Engineer: The target is the Glabrous enhancer-binding protein-like DBD domain-containing protein from Daucus carota subsp. sativus: MEVMKSAPIITKVFTQKDEIKLLKSMIRYKSEKSRDATSDLADFTDFVKPLSFPASKTQVGGKIQRLRTKFRNNFKREKHGKKPIGYFNKHQCQLYGLSKKIWATLVQVDSDDEEGVGNDN

The starting antibody Fv, numbered sequentially along each chain, is: VH: QVQLQQPGAELVMPGASVKLSCKASGYILDLDDIHWVKQRPGEGLEWIGEIFPLIGTTNDNQKFKGKATLTVDKSSSTAYMQLSSLTSEDSAVYYCAREDDKNPKIDGMDYWGQGTSVTVSS VL: DIQMTQSPSSLSASLGGKVTITCKASQDVYIYFAWYQHKPGKGPRLLIHYAKYLAPGIPSRFSGSGSGRDYSFSISNLEPVDIATYYCLQNGDDDTFGAGTKLELK

A model of the two together, with the target as the first chain:
Amino acid sequence: MEVMKSAPIITKVFTQKDEIKLLKSMIRYKSEKSRDATSDLADFTDFVKPLSFPASKTQVGGKIQRLRTKFRNNFKREKHGKKPIGYFNKHQCQLYGLSKKIWATLVQVDSDDEEGVGNDN
Amino acid sequence: QVQLQQPGAELVMPGASVKLSCKASGYILDLDDIHWVKQRPGEGLEWIGEIFPLIGTTNDNQKFKGKATLTVDKSSSTAYMQLSSLTSEDSAVYYCAREDDKNPKIDGMDYWGQGTSVTVSS
Amino acid sequence: DIQMTQSPSSLSASLGGKVTITCKASQDVYIYFAWYQHKPGKGPRLLIHYAKYLAPGIPSRFSGSGSGRDYSFSISNLEPVDIATYYCLQNGDDDTFGAGTKLELK
Repeated sequence: MEVMKSAPIITKVFTQKDEIKLLKSMIRYKSEKSRDATSDLADFTDFVKPLSFPASKTQVGGKIQRLRTKFRNNFKREKHGKKPIGYFNKHQCQLYGLSKKIWATLVQVDSDDEEGVGNDN
Repeated sequence: QVQLQQPGAELVMPGASVKLSCKASGYILDLDDIHWVKQRPGEGLEWIGEIFPLIGTTNDNQKFKGKATLTVDKSSSTAYMQLSSLTSEDSAVYYCAREDDKNPKIDGMDYWGQGTSVTVSS
Repeated sequence: DIQMTQSPSSLSASLGGKVTITCKASQDVYIYFAWYQHKPGKGPRLLIHYAKYLAPGIPSRFSGSGSGRDYSFSISNLEPVDIATYYCLQNGDDDTFGAGTKLELK
């Protein structure tokens, strides 16, 4: 409208408590609805409210995707004998533990990404 | 109705340790957080910390680092707080409390134990 | 650590009256704010959570408002059962209680 928000990403962001609530709610949503939160993101967005700000369905979906990506990277690190990034941070440990409950079975399907055979040698 | 059962009183010697119990008279679900709160005579409520039983992590008030240790035994539905190196400043009522696991839209300690009165004798 | 400044420390009011208690947090705690009632010999009772929503079973004569750092709690139509100590709590970054407000009836 007035000034483009070119520099600061000072728009609303999920707090640490929002992130924990989001993941806990995904676990409960599956238990109560017998389906994943992402199968009906609009319903899940209403299910998880309130958060620290009035998050849209798009914002919730994007945050879920970023948390899943962080988990997959850490899970692959752990499978290769490395520690998850942030393993000594209590918040990051809680995120990883909750994420494991949600996604661990989904990332065990394909080993091709782990071999490094495609790195042009 | 879910209730949190705590012993009424504990009399302990200075320098000793005590392990306070908080038994759910039902089932502690994995998604419940269990909180511990201190109140000295004539003083207000003070948050000690919480434990998340699903993954076993704790969130502790830094003031109680080294003093209080939170654990859970899920098989007996009992949360514990061990207080170490007791002094007269540890004489207080200690409450356990639960965040409701049945309604994710509630944010707070909605079920409380009656408290355990710990007296550290001279 | 987030510090909480609760005011007043005590107050006295008449049956049927209204009282207001305030808390100020040292940082933004957004909606993660609650109010508790505590009577001697019993565990505390959750009255208000998410700054303004009544907990289940709490009468509508209790209310809460606020955001950011400044929060208010009111009791209308005071009854004898409302004699208690009231605490605010921020729960956005760990938990911090206010110092409490002791309510007495005249």

Analyst: All structures and changes in binding here are computed predictions, not measurements.

Engineer: The first trial is heavy-chain L31I + light-chain Y32M. Leu31 rests against target Ile27, while Tyr32, in CDR-L1, packs against target Lys17 and Ser52 and hydrogen-bonds to Asp18. Is predicted binding tighter or looser?

Analyst: Far looser, with no reliable pose. Methionine cannot reproduce tyrosine's hydroxyl bond, though either edit could be responsible.

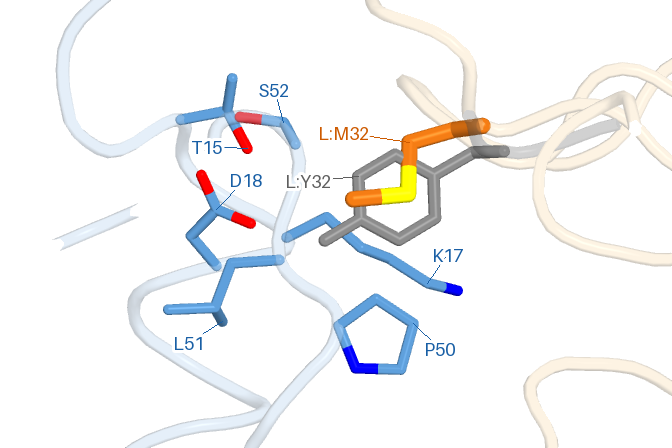
Light-chain Y32M near target Lys17, Asp18 and Ser52, with the old side chain gray, the new one orange and target residues blue. Here and below, any dashes link polar atoms that lie close in one sampled model; the discussion ignores those that don't recur across predictions.

Engineer: Next is heavy-chain L31Q + I55H. Ile55, in CDR-H2, lies against target Gln94 and Gly97. Does the model make this a stronger binder than the start, or a weaker one?

Analyst: A much weaker one, and its placement is uncertain. Both edits put polar groups at packing positions, which may be the cost.

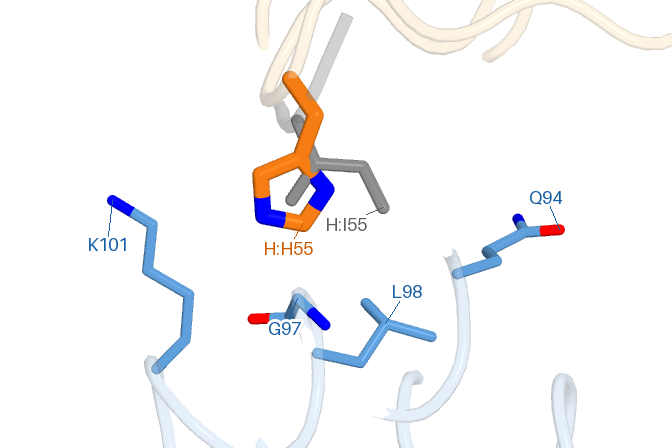
Heavy-chain I55H laid onto the earlier pose, beside target Gln94, Gly97, Leu98 and Lys101.

Engineer: Heavy-chain Asp33 forms a salt bridge with target Lys24. What happens to predicted binding with D33N?

Analyst: It likely stays put, so we keep the starting design. Asn33 hydrogen-bonds to Lys24, suggesting a neutral partner can suffice, although heavy-chain Pro104 loses contact with target Phe47.

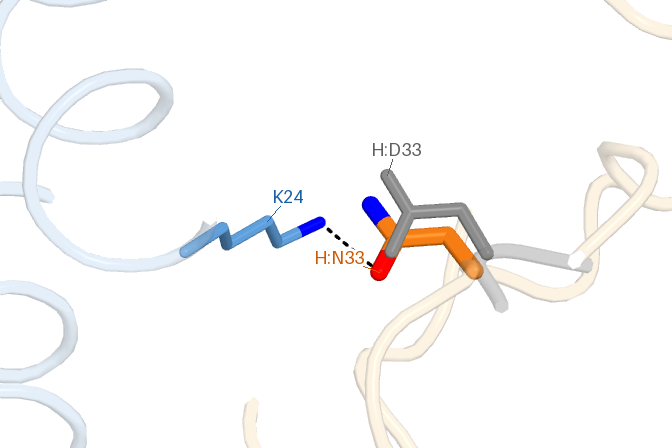
Heavy-chain D33N beside target Lys24.

Engineer: Heavy-chain Thr57 only grazes target Gln94. Tighter or looser in the model after T57S?

Analyst: Tighter, making this the best design so far. Ser57 hydrogen-bonds to Gln94, perhaps because losing the methyl frees its hydroxyl to turn.

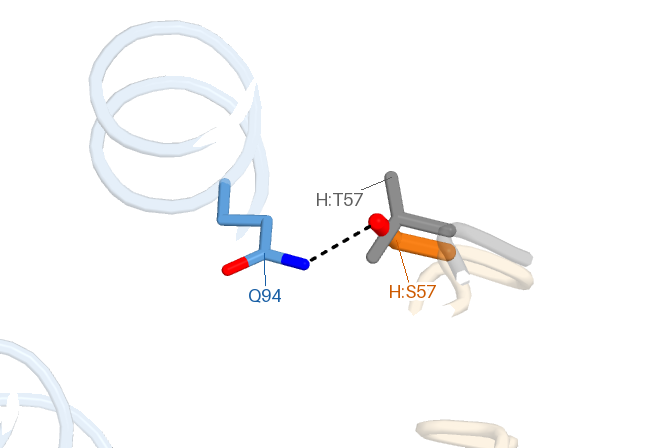
Heavy-chain T57S beside target Gln94.

Engineer: On that design, take heavy-chain D33G + L54K. Asp33 pairs with target Lys24, and Leu54 packs against target Lys101. A stronger predicted binder, or a weaker one?

Analyst: A weaker one. Gly33 has no lasting contact, Lys54 brings positive charge near Lys101, and hydrogen bonds to target Gln94 disappear. The lost salt bridge and the repulsion could both contribute.

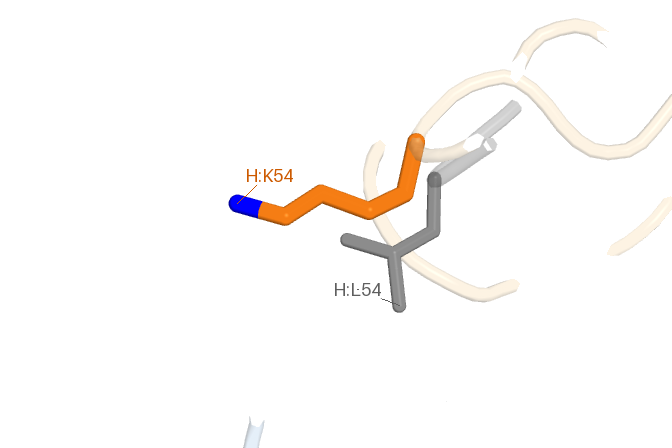
Heavy-chain L54K, with the old binder laid onto the new pose and no target residue near enough to draw.

Engineer: Heavy-chain Asn59 hydrogen-bonds to target Gln94. What is expected of binding with N59Y?

Analyst: It likely goes down. Tyr59 keeps a bond to Gln94 and adds packing against it and target Lys90, so the contacts don't explain the drop.

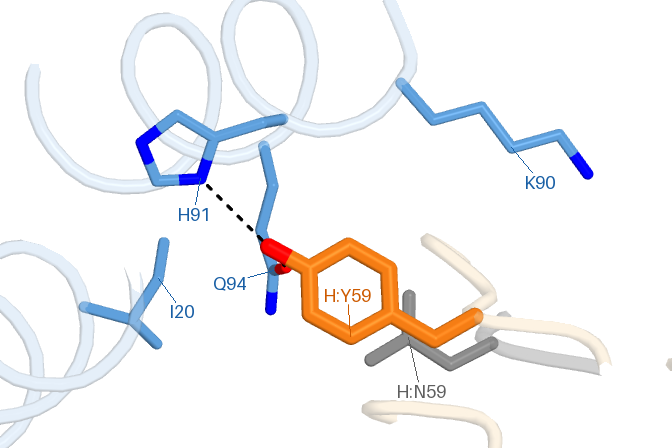
Heavy-chain N59Y among target Ile20, Lys90, His91 and Gln94.

Engineer: Now heavy-chain T58I + light-chain Y32F. Thr58 makes a backbone hydrogen bond to target Lys90, and Tyr32 bonds to target Asp18. Is the prediction tighter or looser?

Analyst: Far looser, without a trustworthy pose. Phenylalanine keeps the ring but lacks the hydroxyl, a plausible cause that can't be separated from T58I.

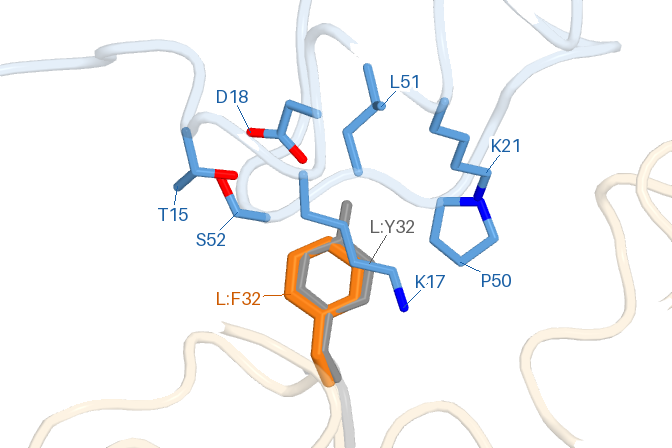
Light-chain Y32F laid onto the earlier pose, near target Lys17, Asp18 and Ser52.

Engineer: Consider heavy-chain D101Y + light-chain G92D. Asp101, in CDR-H3, holds target Arg28 through a salt bridge, a backbone bond and packing. Gly92 brushes target Lys17. Stronger or weaker than the best design so far?

Analyst: Neither; it is predicted to bind about equally, and we leave both edits behind. Tyr101 makes no stable contact, and Asp92 only skims target Thr15 and Lys17. The Arg28 salt bridge may be dispensable.

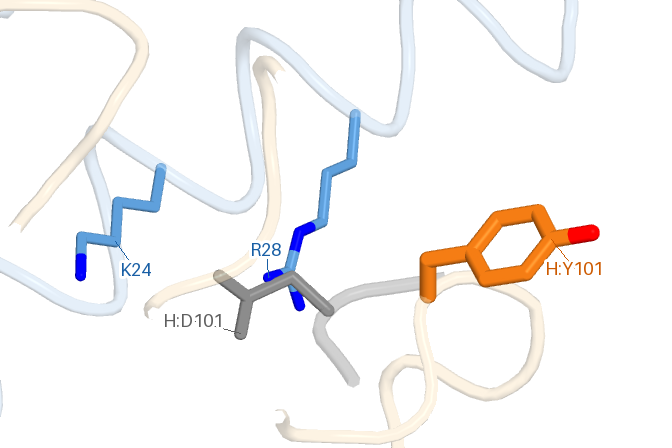
Heavy-chain D101Y near target Lys24 and Arg28.

Engineer: Light-chain Asn91 has a backbone hydrogen bond to target Lys17. What happens to modelled binding with N91I?

Analyst: It likely goes down. Ile91 packs against Lys17 but the bond is gone, perhaps because the branched side chain shifts the backbone.

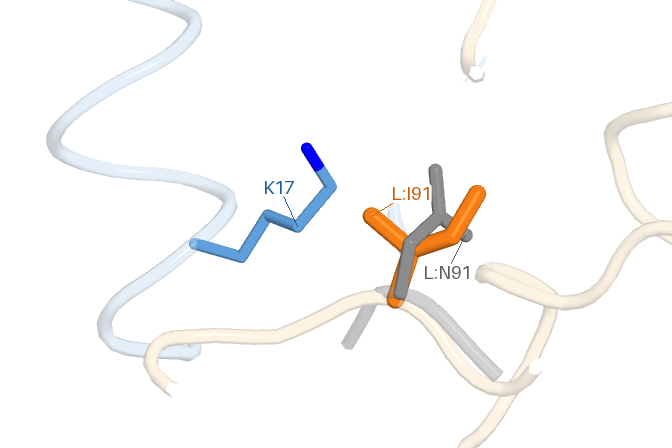
Light-chain N91I beside target Lys17.

Engineer: Next, heavy-chain N103P + light-chain Y32R. Asn103 hardly reaches target Arg28, and Tyr32 sits against target Lys17, Asp18 and Ser52. Tighter or looser, as computed?

Analyst: Far looser, with no dependable pose. Arginine could repel Lys17, and proline could distort CDR-H3.

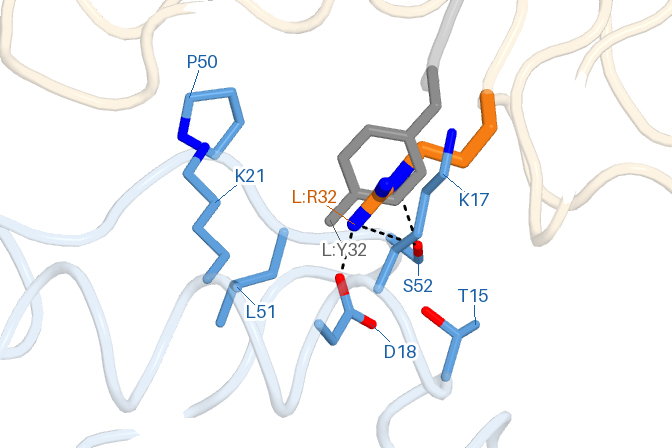
Light-chain Y32R near target Lys17, Asp18 and Lys21.

Engineer: How about heavy-chain I55F + light-chain Y32F? Ile55 currently packs against target Gln94, Gly97, Leu98 and Lys101, and Tyr32 bonds to target Asp18. A stronger or weaker binder in the prediction?

Analyst: A much weaker one, with no convincing placement. Phe55 may crowd the helix, but Y32F recurring in a steep loss casts suspicion on the missing hydroxyl.

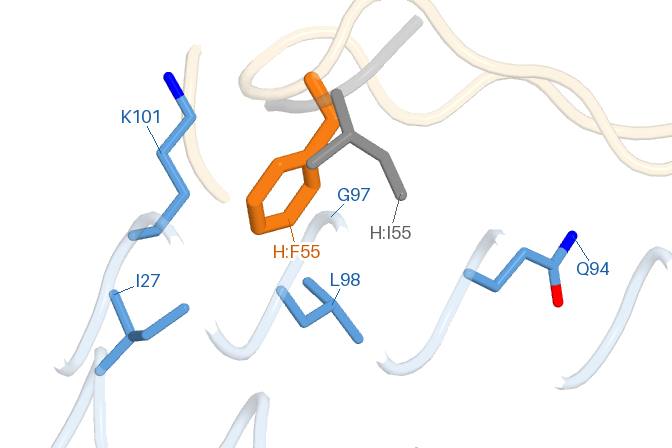
Heavy-chain I55F laid onto the earlier pose, near target Gln94, Gly97, Leu98 and Lys101.

Engineer: Heavy-chain D33N + L54Y changes the residues touching target Lys24 and Lys101, respectively. What does predicted binding do?

Analyst: It likely goes down. Tyr54 packs against target Gly97 and Lys101, but Asn33 scarcely reaches Lys24. Heavy-chain Ile55 also loses some packing, and Ser57 its bond to target Gln94. These losses may outweigh the new contacts.

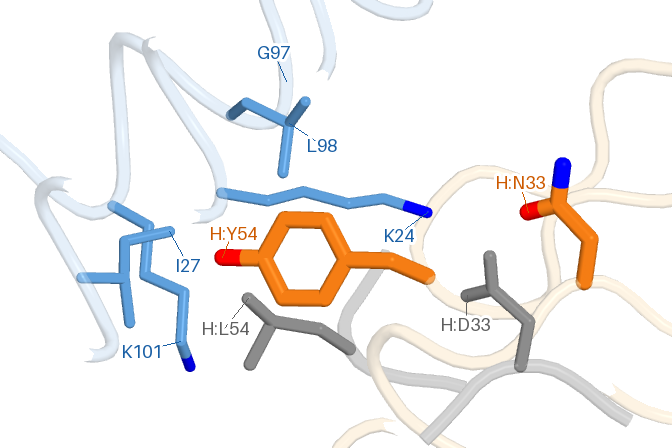
Heavy-chain D33N + L54Y with target Lys24, Ile27, Gly97, Leu98 and Lys101.

Engineer: Take heavy-chain F52L + D101G. Phe52 packs against target Lys24 and Gln94, and Asp101 pairs with target Arg28. Is binding expected to be tighter or looser?

Analyst: Tighter, so both edits join the best design so far. Leu52 keeps those contacts and adds target Leu98, while Gly101 just brushes Lys24. Heavy-chain Glu99 gains a salt bridge to target Lys17, though the hydrogen bonds to Gln94 go. Smaller residues may let the loops settle better, but neither edit is tested alone.

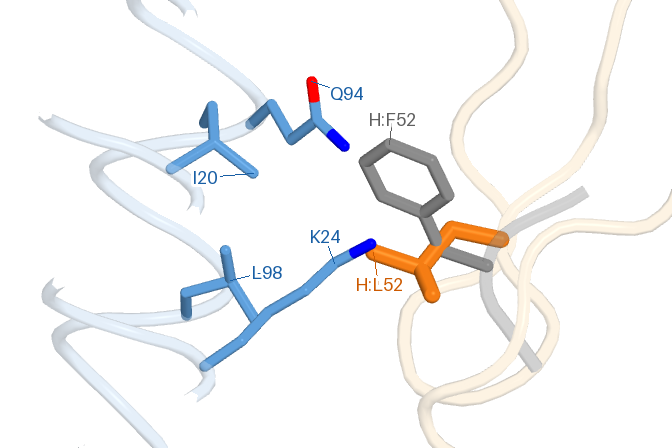
Heavy-chain F52L among target Ile20, Lys24, Gln94 and Leu98.

Engineer: Now light-chain Y32L alone. Tyr32 packs against target Lys17, Asp18 and Ser52 and still bonds to Asp18. A stronger modelled binder, or a weaker one?

Analyst: A much weaker one, with no credible pose. This isolates the position: a hydrophobic side chain apparently can't stand in for the ring and hydroxyl together.

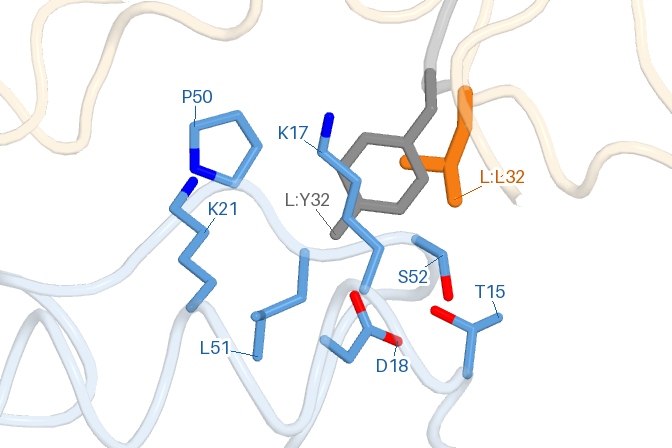
Light-chain Y32L near target Lys17, Asp18 and Ser52.

Engineer: In heavy-chain L54Y + K102S, the old Leu54 lies against target Lys101 and Lys102 against target Arg28. What happens to predicted binding?

Analyst: It likely goes up, and we carry both forward. Tyr54 spans target Ile27, Leu98 and Lys101, Ser102 still touches Arg28, and heavy-chain Leu31 gains a backbone bond to target Lys24. Broader packing and less positive charge near Arg28 may both help. L54Y accompanied a loss earlier, so its surroundings probably matter.

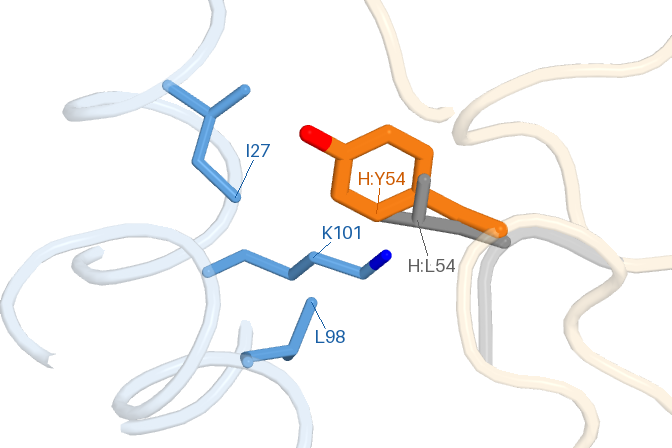
Heavy-chain L54Y beside target Ile27, Leu98 and Lys101.

Engineer: Heavy-chain Y54I + N103D replaces that tyrosine and an asparagine with no persistent target contact. Tighter or looser in the model?

Analyst: Looser. Ile54 reaches only target Lys101, Asp103 finds no steady partner, and heavy-chain Leu31 loses its backbone bond. The reduced packing is a plausible cause, though the edits aren't separated.

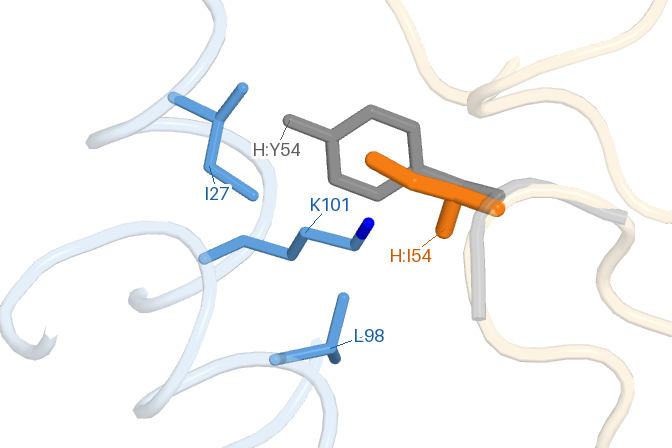
Heavy-chain Y54I beside target Ile27, Leu98 and Lys101.

Engineer: Then heavy-chain D30E + K105W. Asp30 has no regular contact, while Lys105 hydrogen-bonds to the backbone of target Asp46, Phe47 and Lys49. Is the predicted binder stronger or weaker?

Analyst: Much weaker, and the pose shifts. Trp105 lies against target Arg28, Glu30 grazes target Cys93, and several contacts with target Lys24 vanish. Tryptophan probably can't replace an amine that bonds to several backbone carbonyls, though D30E may contribute.

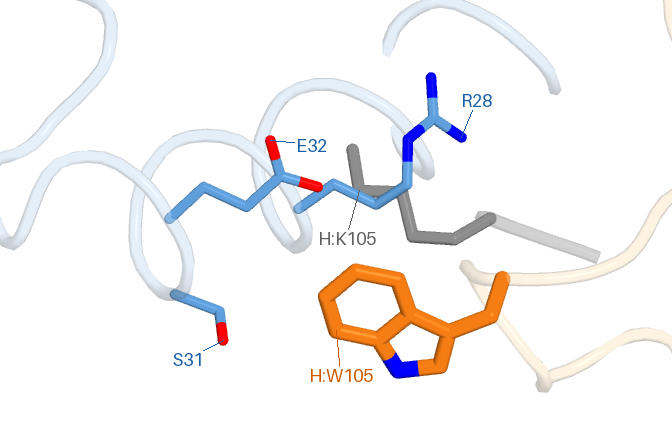
Heavy-chain K105W near target Arg28, Ser31 and Glu32, with the old binder laid onto the new pose.

Engineer: Which design comes out best overall?

Analyst: The one with heavy-chain F52L + L54Y + T57S + D101G + K102S. It has a confidently modelled interface and is predicted to bind far better than the start: VH: QVQLQQPGAELVMPGASVKLSCKASGYILDLDDIHWVKQRPGEGLEWIGEILPYIGSTNDNQKFKGKATLTVDKSSSTAYMQLSSLTSEDSAVYYCAREDGSNPKIDGMDYWGQGTSVTVSS VL: DIQMTQSPSSLSASLGGKVTITCKASQDVYIYFAWYQHKPGKGPRLLIHYAKYLAPGIPSRFSGSGSGRDYSFSISNLEPVDIATYYCLQNGDDDTFGAGTKLELK

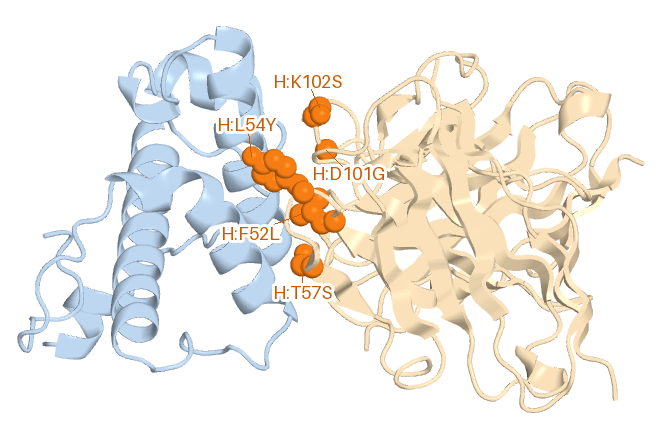
The final complex, target pale blue and binder pale orange, with side chains that differ from the start as orange spheres.

Engineer: What does this target want from a binder?

Analyst: The predictions favor keeping light-chain Tyr32 against target Lys17 and Asp18, since every variant replacing it fares far worse. Nearby, light-chain Asn91 bonds to Lys17, and Tyr30, Ile31 and Tyr50 cover the target's Pro50 to Ser52 loop.

On the heavy chain, they favor Leu31, Leu52, Tyr54 and Ile55 packing across target Lys24, Ile27 and the helix from Gln94 to Lys101, with small residues at 57, 101 and 102. Acidic Glu99 and Asp107 meet target Lys17, an acid or possibly an amide at 33 meets Lys24, and Lys105 supplies its amine to the target backbone.

They argue against tyrosine at heavy-chain 59 and isoleucine at light-chain 91. Less certainly, because the edits come in pairs, they discourage polar replacements at heavy-chain 31 and 55, positive charge near target Lys101, and a bulky ring in place of heavy-chain Lys105.